# Mutations in a minibinder against a DUF2288 domain-containing protein

The target was a DUF2288 domain-containing protein from Hahellaceae, possibly a single domain of it. Its site spanned the N-terminal helix, an acidic loop and the helix following it, several strand residues and a proline-rich C-terminal tail.

Target sequence: MTSDTQAHLAKLLEQTALIHWDELQVHFARGALIRVADNVDLVETALSIVKNDTAAVKGLQALKQLDAPNDDDARAWADQNPEFWALVIAPWVLIQGPIPPKE

Starting sequence of the 90-residue minibinder: NREEARLKFVYNQVDQLKRRFERYSPGEESPVSESILKSIRDLVEKVEKYISEFEANGGKPDDGVIEDIDKFEDEFRELQREFAEYLLSQ

Structure prediction before any mutation:
Amino acid sequence: MTSDTQAHLAKLLEQTALIHWDELQVHFARGALIRVADNVDLVETALSIVKNDTAAVKGLQALKQLDAPNDDDARAWADQNPEFWALVIAPWVLIQGPIPPKE
Amino acid sequence: NREEARLKFVYNQVDQLKRRFERYSPGEESPVSESILKSIRDLVEKVEKYISEFEANGGKPDDGVIEDIDKFEDEFRELQREFAEYLLSQ
């Protein structure tokens, strides 16, 4: 692994945060949300985007593992205000979840 | 059930952290990296065994399941932070 890749990965790990839907809704409204499937690594997906690995990104898109939330998703999440893991790669916000409630 | 879904989500997160570490950081070439990787692997195994026992009990939460989930998530966040710090020290 190159030191450039290590530096990108460290930044992405630091930028990864738990965010409630009510803070993500503005990014939904501007069409900036990319939802990453729960079984796909959020940080590695971000790394692929930052490093312009178009083959990796296209592969995930073809398998429907990258998606945009739809209006039905947003309505359900407005009621529940769940948390997501979130990571900003301007102009995009990558999210993973919603994280299942424990109570 | 909600607790089972949350536990499986936690498992996915810890397993992904393990895979990230194995792919982007050598596990056995440095005492620091070996210690972090061992801790991650131990947490994967701990969560996996917990889920197996949870399912063997019919998926019924006991009195401590919420607290146990919290502990797993805290350990995950600490290990993710340690990984980031290790990378920055390189």

The binder faced the target with helices 1 and 3. All structures and binding outcomes here were predicted computationally, and none was measured. Each candidate was made from, and compared with, the best design so far, and its mutations were carried forward only where stated.

## 1. Gln16Asn and Ile66Asn

Together, Gln16Asn and Ile66Asn were predicted to be favorable for binding. In helix 1, the shorter amide at position 16 stayed against target Asp41 and moved its hydrogen bond from the backbone of target Asp38 to that of Val40. In helix 3, Asn66 only grazed target Lys102, against which isoleucine had rested. Binder Asn12 also gained contact with target Asn39, while binder Arg6 lost its hydrogen bond to the tail. Neither mutation could be credited alone, and both were carried forward.

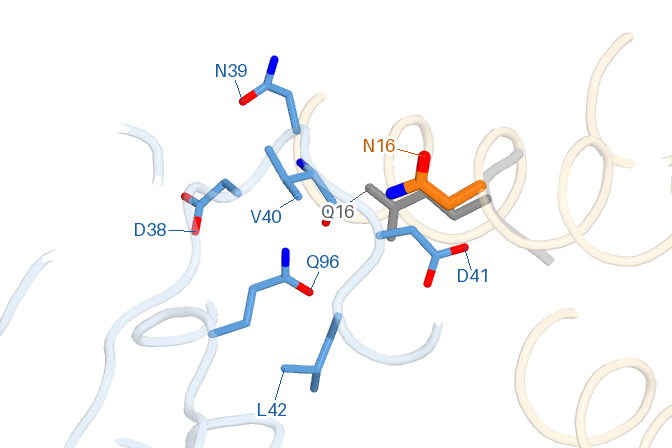
Gln16Asn beside target Asp38, Val40 and Asp41, with the old side chain in gray, the new one in orange and target residues in blue. Throughout, dashed lines are the polar contacts of just the one model drawn; the description keeps to bonds found in a majority of the models.

## 2. Arg6Val and Phe9His

For Arg6Val with Phe9His, predicted binding was sharply down. In helix 1, Arg6 had lain against target Pro100 and Lys102, whereas valine met Ile99 and Pro100. Binder Phe9 had nestled among target Asp38, Trp85, Gly97, Ile99 and Pro100, a surface that histidine only skimmed. The smaller, more polar ring probably filled this site poorly, although its effect could not be separated from that of the valine.

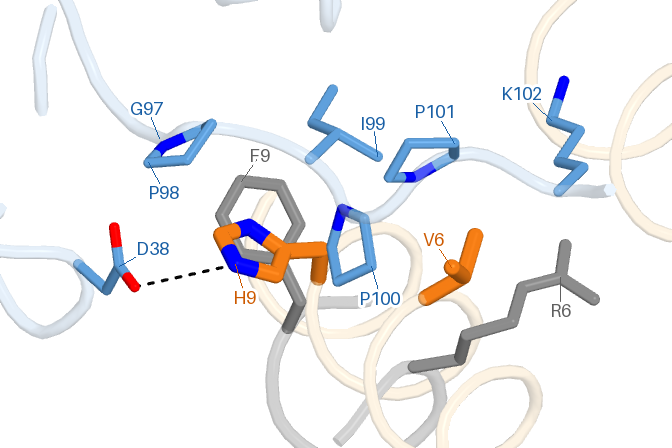
Arg6Val and Phe9His with target Asp38 and the segment from Gly97 to Lys102.

## 3. Ala84Lys

The Ala84Lys variant was modelled as a stronger binder than the best design so far. Alanine at this helix 3 position had touched only target Leu13, and lysine kept that contact while extending to Glu14. A long aliphatic chain ending in a positive charge plausibly suited these adjacent hydrophobic and acidic residues, although no salt bridge was seen. The mutation was carried forward.

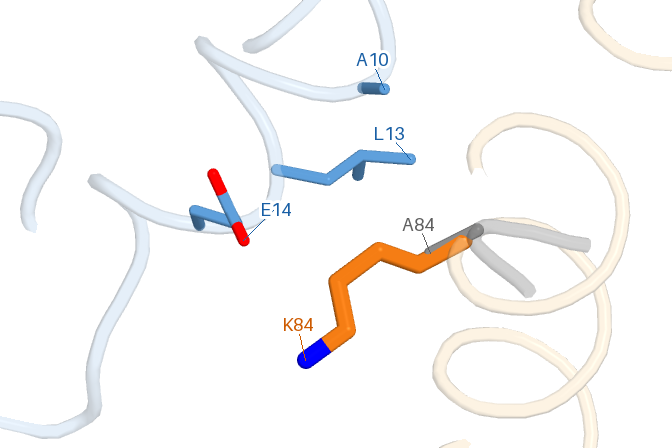
Ala84Lys with target Ala10, Leu13 and Glu14.

## 4. Leu88Glu

The Leu88Glu mutant was expected to bind the target much as the best design so far did. Near the end of helix 3, leucine had rested on target Ala10. Glutamate gave up that contact and brought a like charge close to target Glu14. Neither change carried an evident cost, perhaps because a side chain at the helix end had room to adjust.

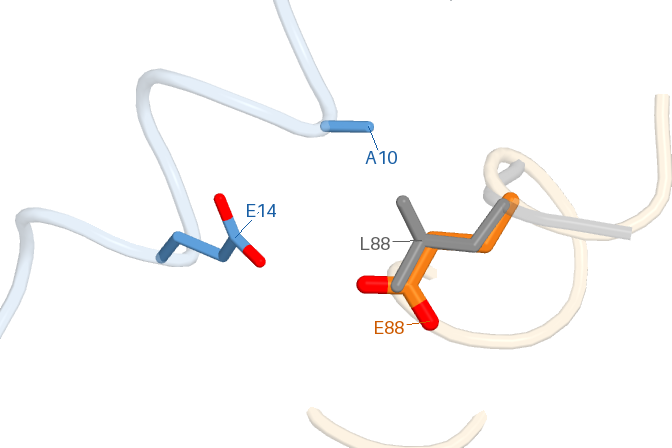
Leu88Glu with target Ala10 and Glu14.

## 5. Ser25Asn

With Ser25Asn, the binder was expected to bind about as tightly. Serine, in the loop after helix 1, had only brushed target Gln6, and asparagine made no persistent contact. Exchanging small polar residues at this margin appeared to matter little.

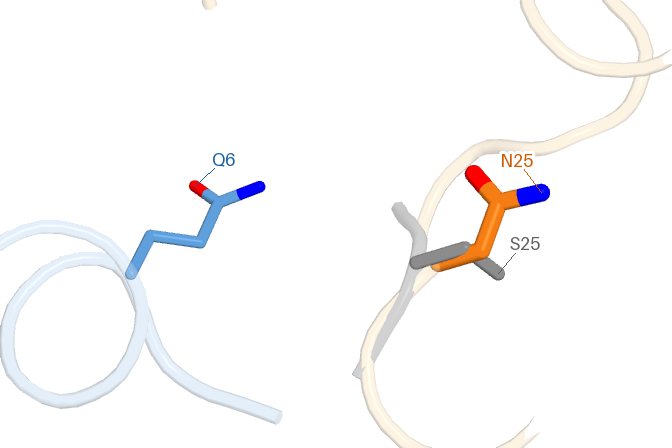
Ser25Asn with target Gln6.

## 6. Phe9Trp

Phe9Trp was predicted to be unfavorable for binding. Tryptophan met the same target residues as phenylalanine: Asp38, Trp85, Gln96, Gly97, Ile99 and Pro100. However, binder Phe76 and Arg77 both lost contact with target Trp85, while binder Asn16 and Arg19 gained hydrogen bonds to the backbone of the acidic loop. The larger ring may have shifted the binder enough to loosen helix 3.

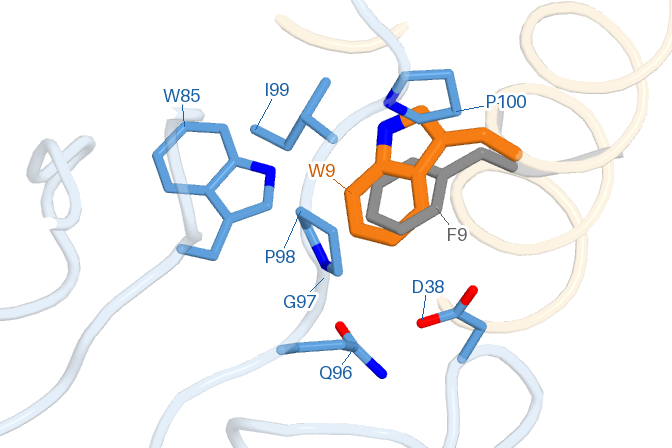
Phe9Trp with target Asp38, Trp85 and the segment from Gln96 to Pro100.

## 7. Arg6His and Tyr24Leu

For Arg6His with Tyr24Leu, computed binding fell steeply. Binder His6 retained contact with target Pro100 and Lys102, exchanged Pro101 for Ile99, and hydrogen-bonded to the Pro100 backbone. At the other end of helix 1, Leu24 still met target Leu9, Glu44 and Leu47, but lacked the tyrosine's contact with Thr5 and its backbone hydrogen bond to target Gln6. Helix 3 also lost contacts. Removal of the arginine, the aromatic ring or both could have been responsible.

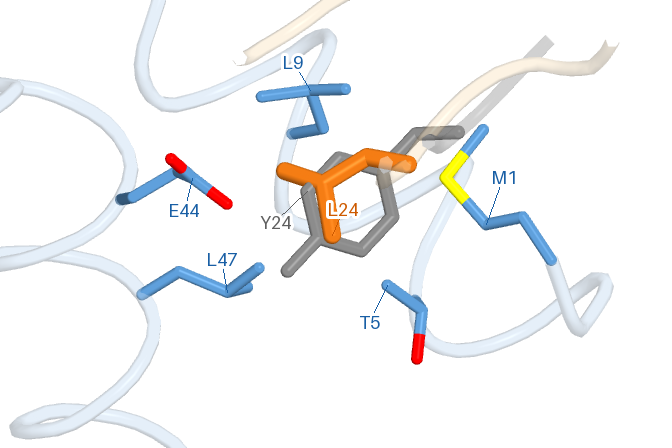
Tyr24Leu with target Met1, Thr5, Leu9, Glu44 and Leu47.

## 8. Ser25Asn and Phe76His

The variant carrying Ser25Asn and Phe76His was modelled as neither a stronger nor a weaker binder. Asn25 again lacked the serine's glancing contact with target Gln6. In helix 3, histidine lay against target Trp85 as phenylalanine had, suggesting that a more polar ring could serve at position 76.

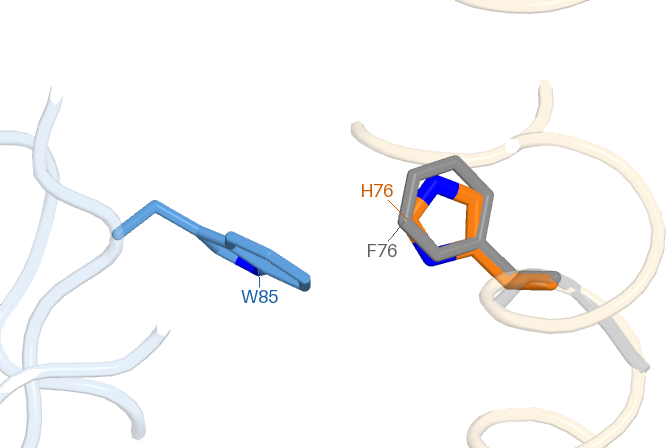
Phe76His with target Trp85.

## 9. Glu82Arg

The Glu82Arg mutant was predicted to bind about as avidly as the best design so far. Neither side chain at this helix 3 position made lasting contact with the target, which probably explained why even a charge reversal was tolerated.

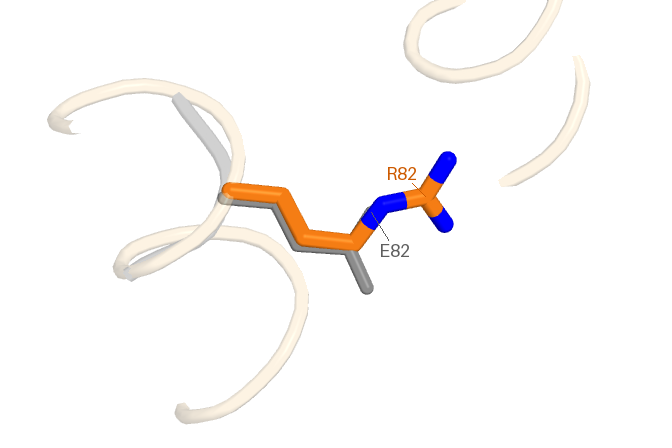
Glu82Arg, with no target residue near enough to be drawn.

## 10. Gln80Leu

With Gln80Leu, the binder was expected to bind less tightly. Glutamine in helix 3 had leaned on target Leu13, whereas leucine met target Trp85 instead. The original contact may have been the more useful, or the branched side chain may have fitted less well. Added hydrophobicity was not sufficient, even beside nonpolar target residues.

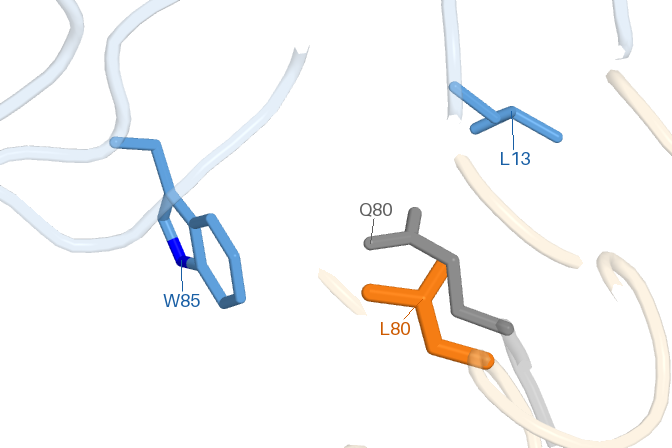
Gln80Leu with target Leu13 and Trp85.

## 11. Arg6Gln

Arg6Gln was predicted to be strongly unfavorable for binding. Arginine had stretched along target Pro100, Pro101 and Lys102, while glutamine made only a hydrogen bond to the Pro101 backbone. Binder Phe76 and Arg77 lost contact with target Trp85, and new polar contacts, including a salt bridge from binder Glu73 to target Lys102, did not compensate. This candidate isolated position 6 and suggested that the long arginine side chain helped seat the binder against the tail. Its loss could also have contributed in candidates 2 and 7.

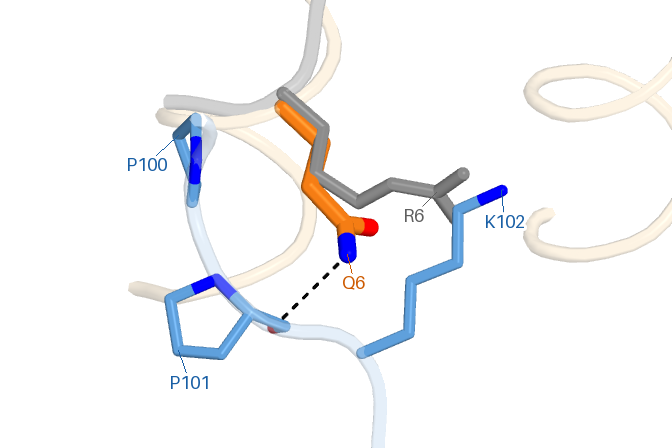
Arg6Gln with target Pro100, Pro101 and Lys102.

## 12. Lys84Gln

For Lys84Gln, predicted binding was down. Glutamine touched target Leu13 and Glu14 just as lysine had, so the contacts alone did not explain the decline. The likeliest cause was the loss of positive charge beside the target glutamate.

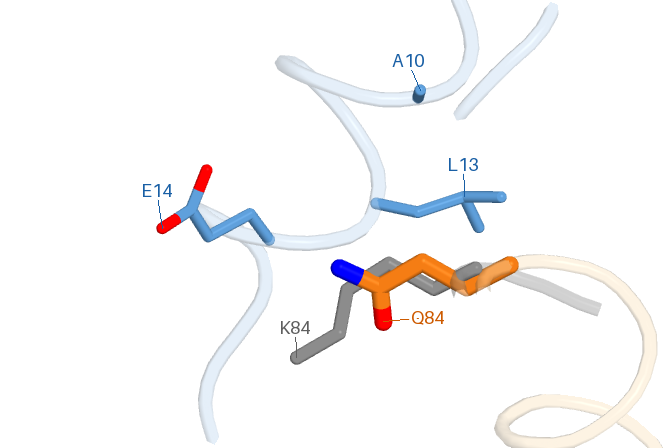
Lys84Gln with target Ala10, Leu13 and Glu14.

## 13. Asn66Asp

The Asn66Asp variant was modelled as binding on a par with the best design so far. Aspartate rested against target Lys102, as asparagine did in that design, and binder Asp70 added packing against the same lysine. The extra negative charge may have offered little because Asp70 already supplied an acidic partner.

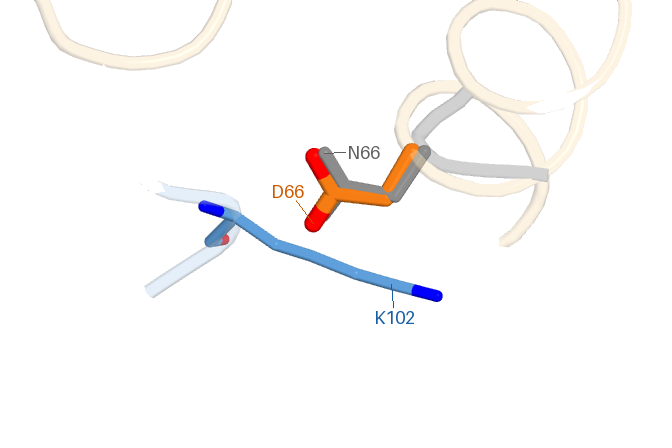
Asn66Asp with target Lys102.

## 14. Leu88Asn

The Leu88Asn mutant was expected to bind with essentially unchanged strength. The leucine's nonpolar contact with target Ala10 gave way to a hydrogen bond with target Glu14. Together with Leu88Glu, this suggested that position 88 contributed little through either kind of contact.

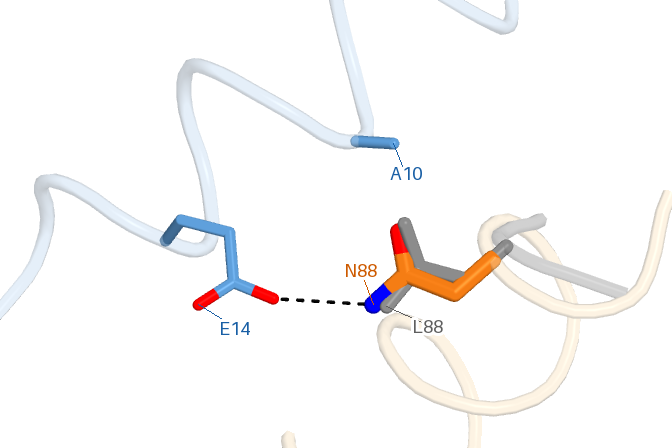
Leu88Asn with target Ala10 and Glu14.

## 15. Lys84Glu

With Lys84Glu, the binder was expected to bind less tightly. Glutamate preserved the contacts with target Leu13 and Glu14 but placed a negative charge next to the latter. Lysine had thus outperformed alanine, glutamine and glutamate, supporting the inference that positive charge mattered here beyond simple reach.

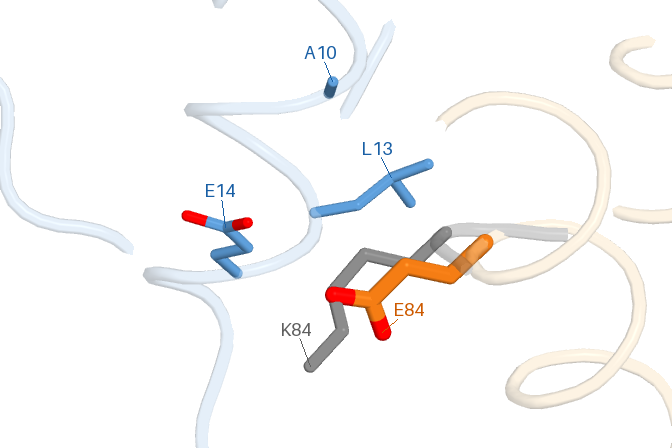
Lys84Glu with target Ala10, Leu13 and Glu14.

## 16. Arg2Gly

Arg2Gly was predicted to be neutral for binding. At the start of helix 1, arginine had lain against target Glu103 and hydrogen-bonded to its backbone, whereas glycine made no stable contact. Both residues sat at chain ends, where mobility may have limited the value of the interaction.

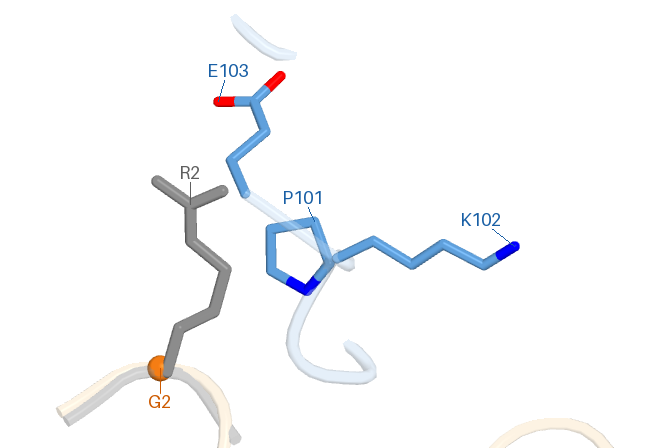
Arg2Gly with target Pro101, Lys102 and Glu103.

## 17. Arg23Lys and Asn57Gly

For Arg23Lys with Asn57Gly, computed binding was flat. In helix 1, lysine preserved the arginine's salt bridge with target Glu44, so either basic residue appeared adequate. Binder position 57, in helix 2, did not steadily engage the target before or after mutation.

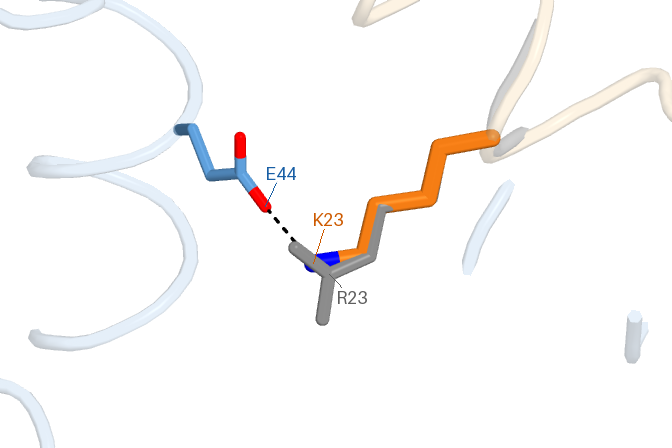
Arg23Lys with target Glu44.

## 18. Gln13Tyr

The Gln13Tyr variant was modelled as a much weaker binder than the best design so far. In the middle of helix 1, glutamine had hydrogen-bonded to target Trp85 and Gln96. Tyrosine bonded to Trp85 and pressed against it, but the link to Gln96 disappeared, as did the contact between binder Phe9 and target Trp85. The bulky ring probably both disrupted a polar bridge and crowded its aromatic neighbor.

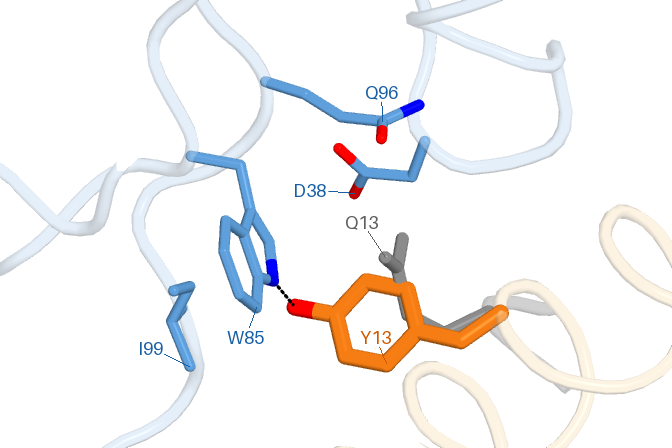
Gln13Tyr with target Asp38, Trp85, Gln96 and Ile99.

## Final design and target preferences

The best design overall was candidate 3, carrying Gln16Asn, Ile66Asn and Ala84Lys. It was predicted to bind far better than the starting design, and its interface was modelled with confidence.

Final sequence: NREEARLKFVYNQVDNLKRRFERYSPGEESPVSESILKSIRDLVEKVEKYISEFEANGGKPDDGVNEDIDKFEDEFRELQREFKEYLLSQ

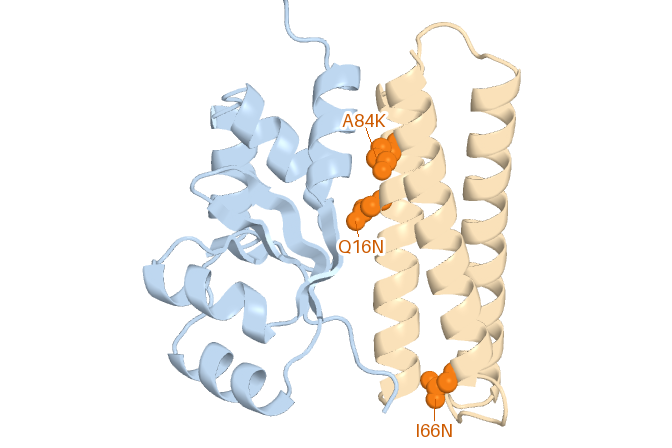
The whole final complex, with the target in pale blue, the binder in pale orange and side chains differing from the start as orange spheres.

In binder helix 1, the predictions favored arginine at position 6 along the target's tail, phenylalanine at 9 between the tail and target Trp85, and glutamine at 13 bridging target Trp85 and Gln96. Binder Arg20 and Arg23 paired with target Asp41 and Glu44, Asn16 lay against the acidic loop, and Tyr24 covered target Leu9 and Leu47, although none of these binder positions was tested alone. In helix 3, the predictions favored glutamine over leucine at 80, against target Leu13, and a long, positively charged side chain at 84, beside target Glu14.

Binder positions 2, 25, 57, 76, 82 and 88 tolerated the replacements tried, as did 23 with lysine and 66 with aspartate. The predictions argued against shortening the side chain at 6, enlarging the ring at 9, placing a bulky aromatic residue at 13, and removing or reversing the charge at 84.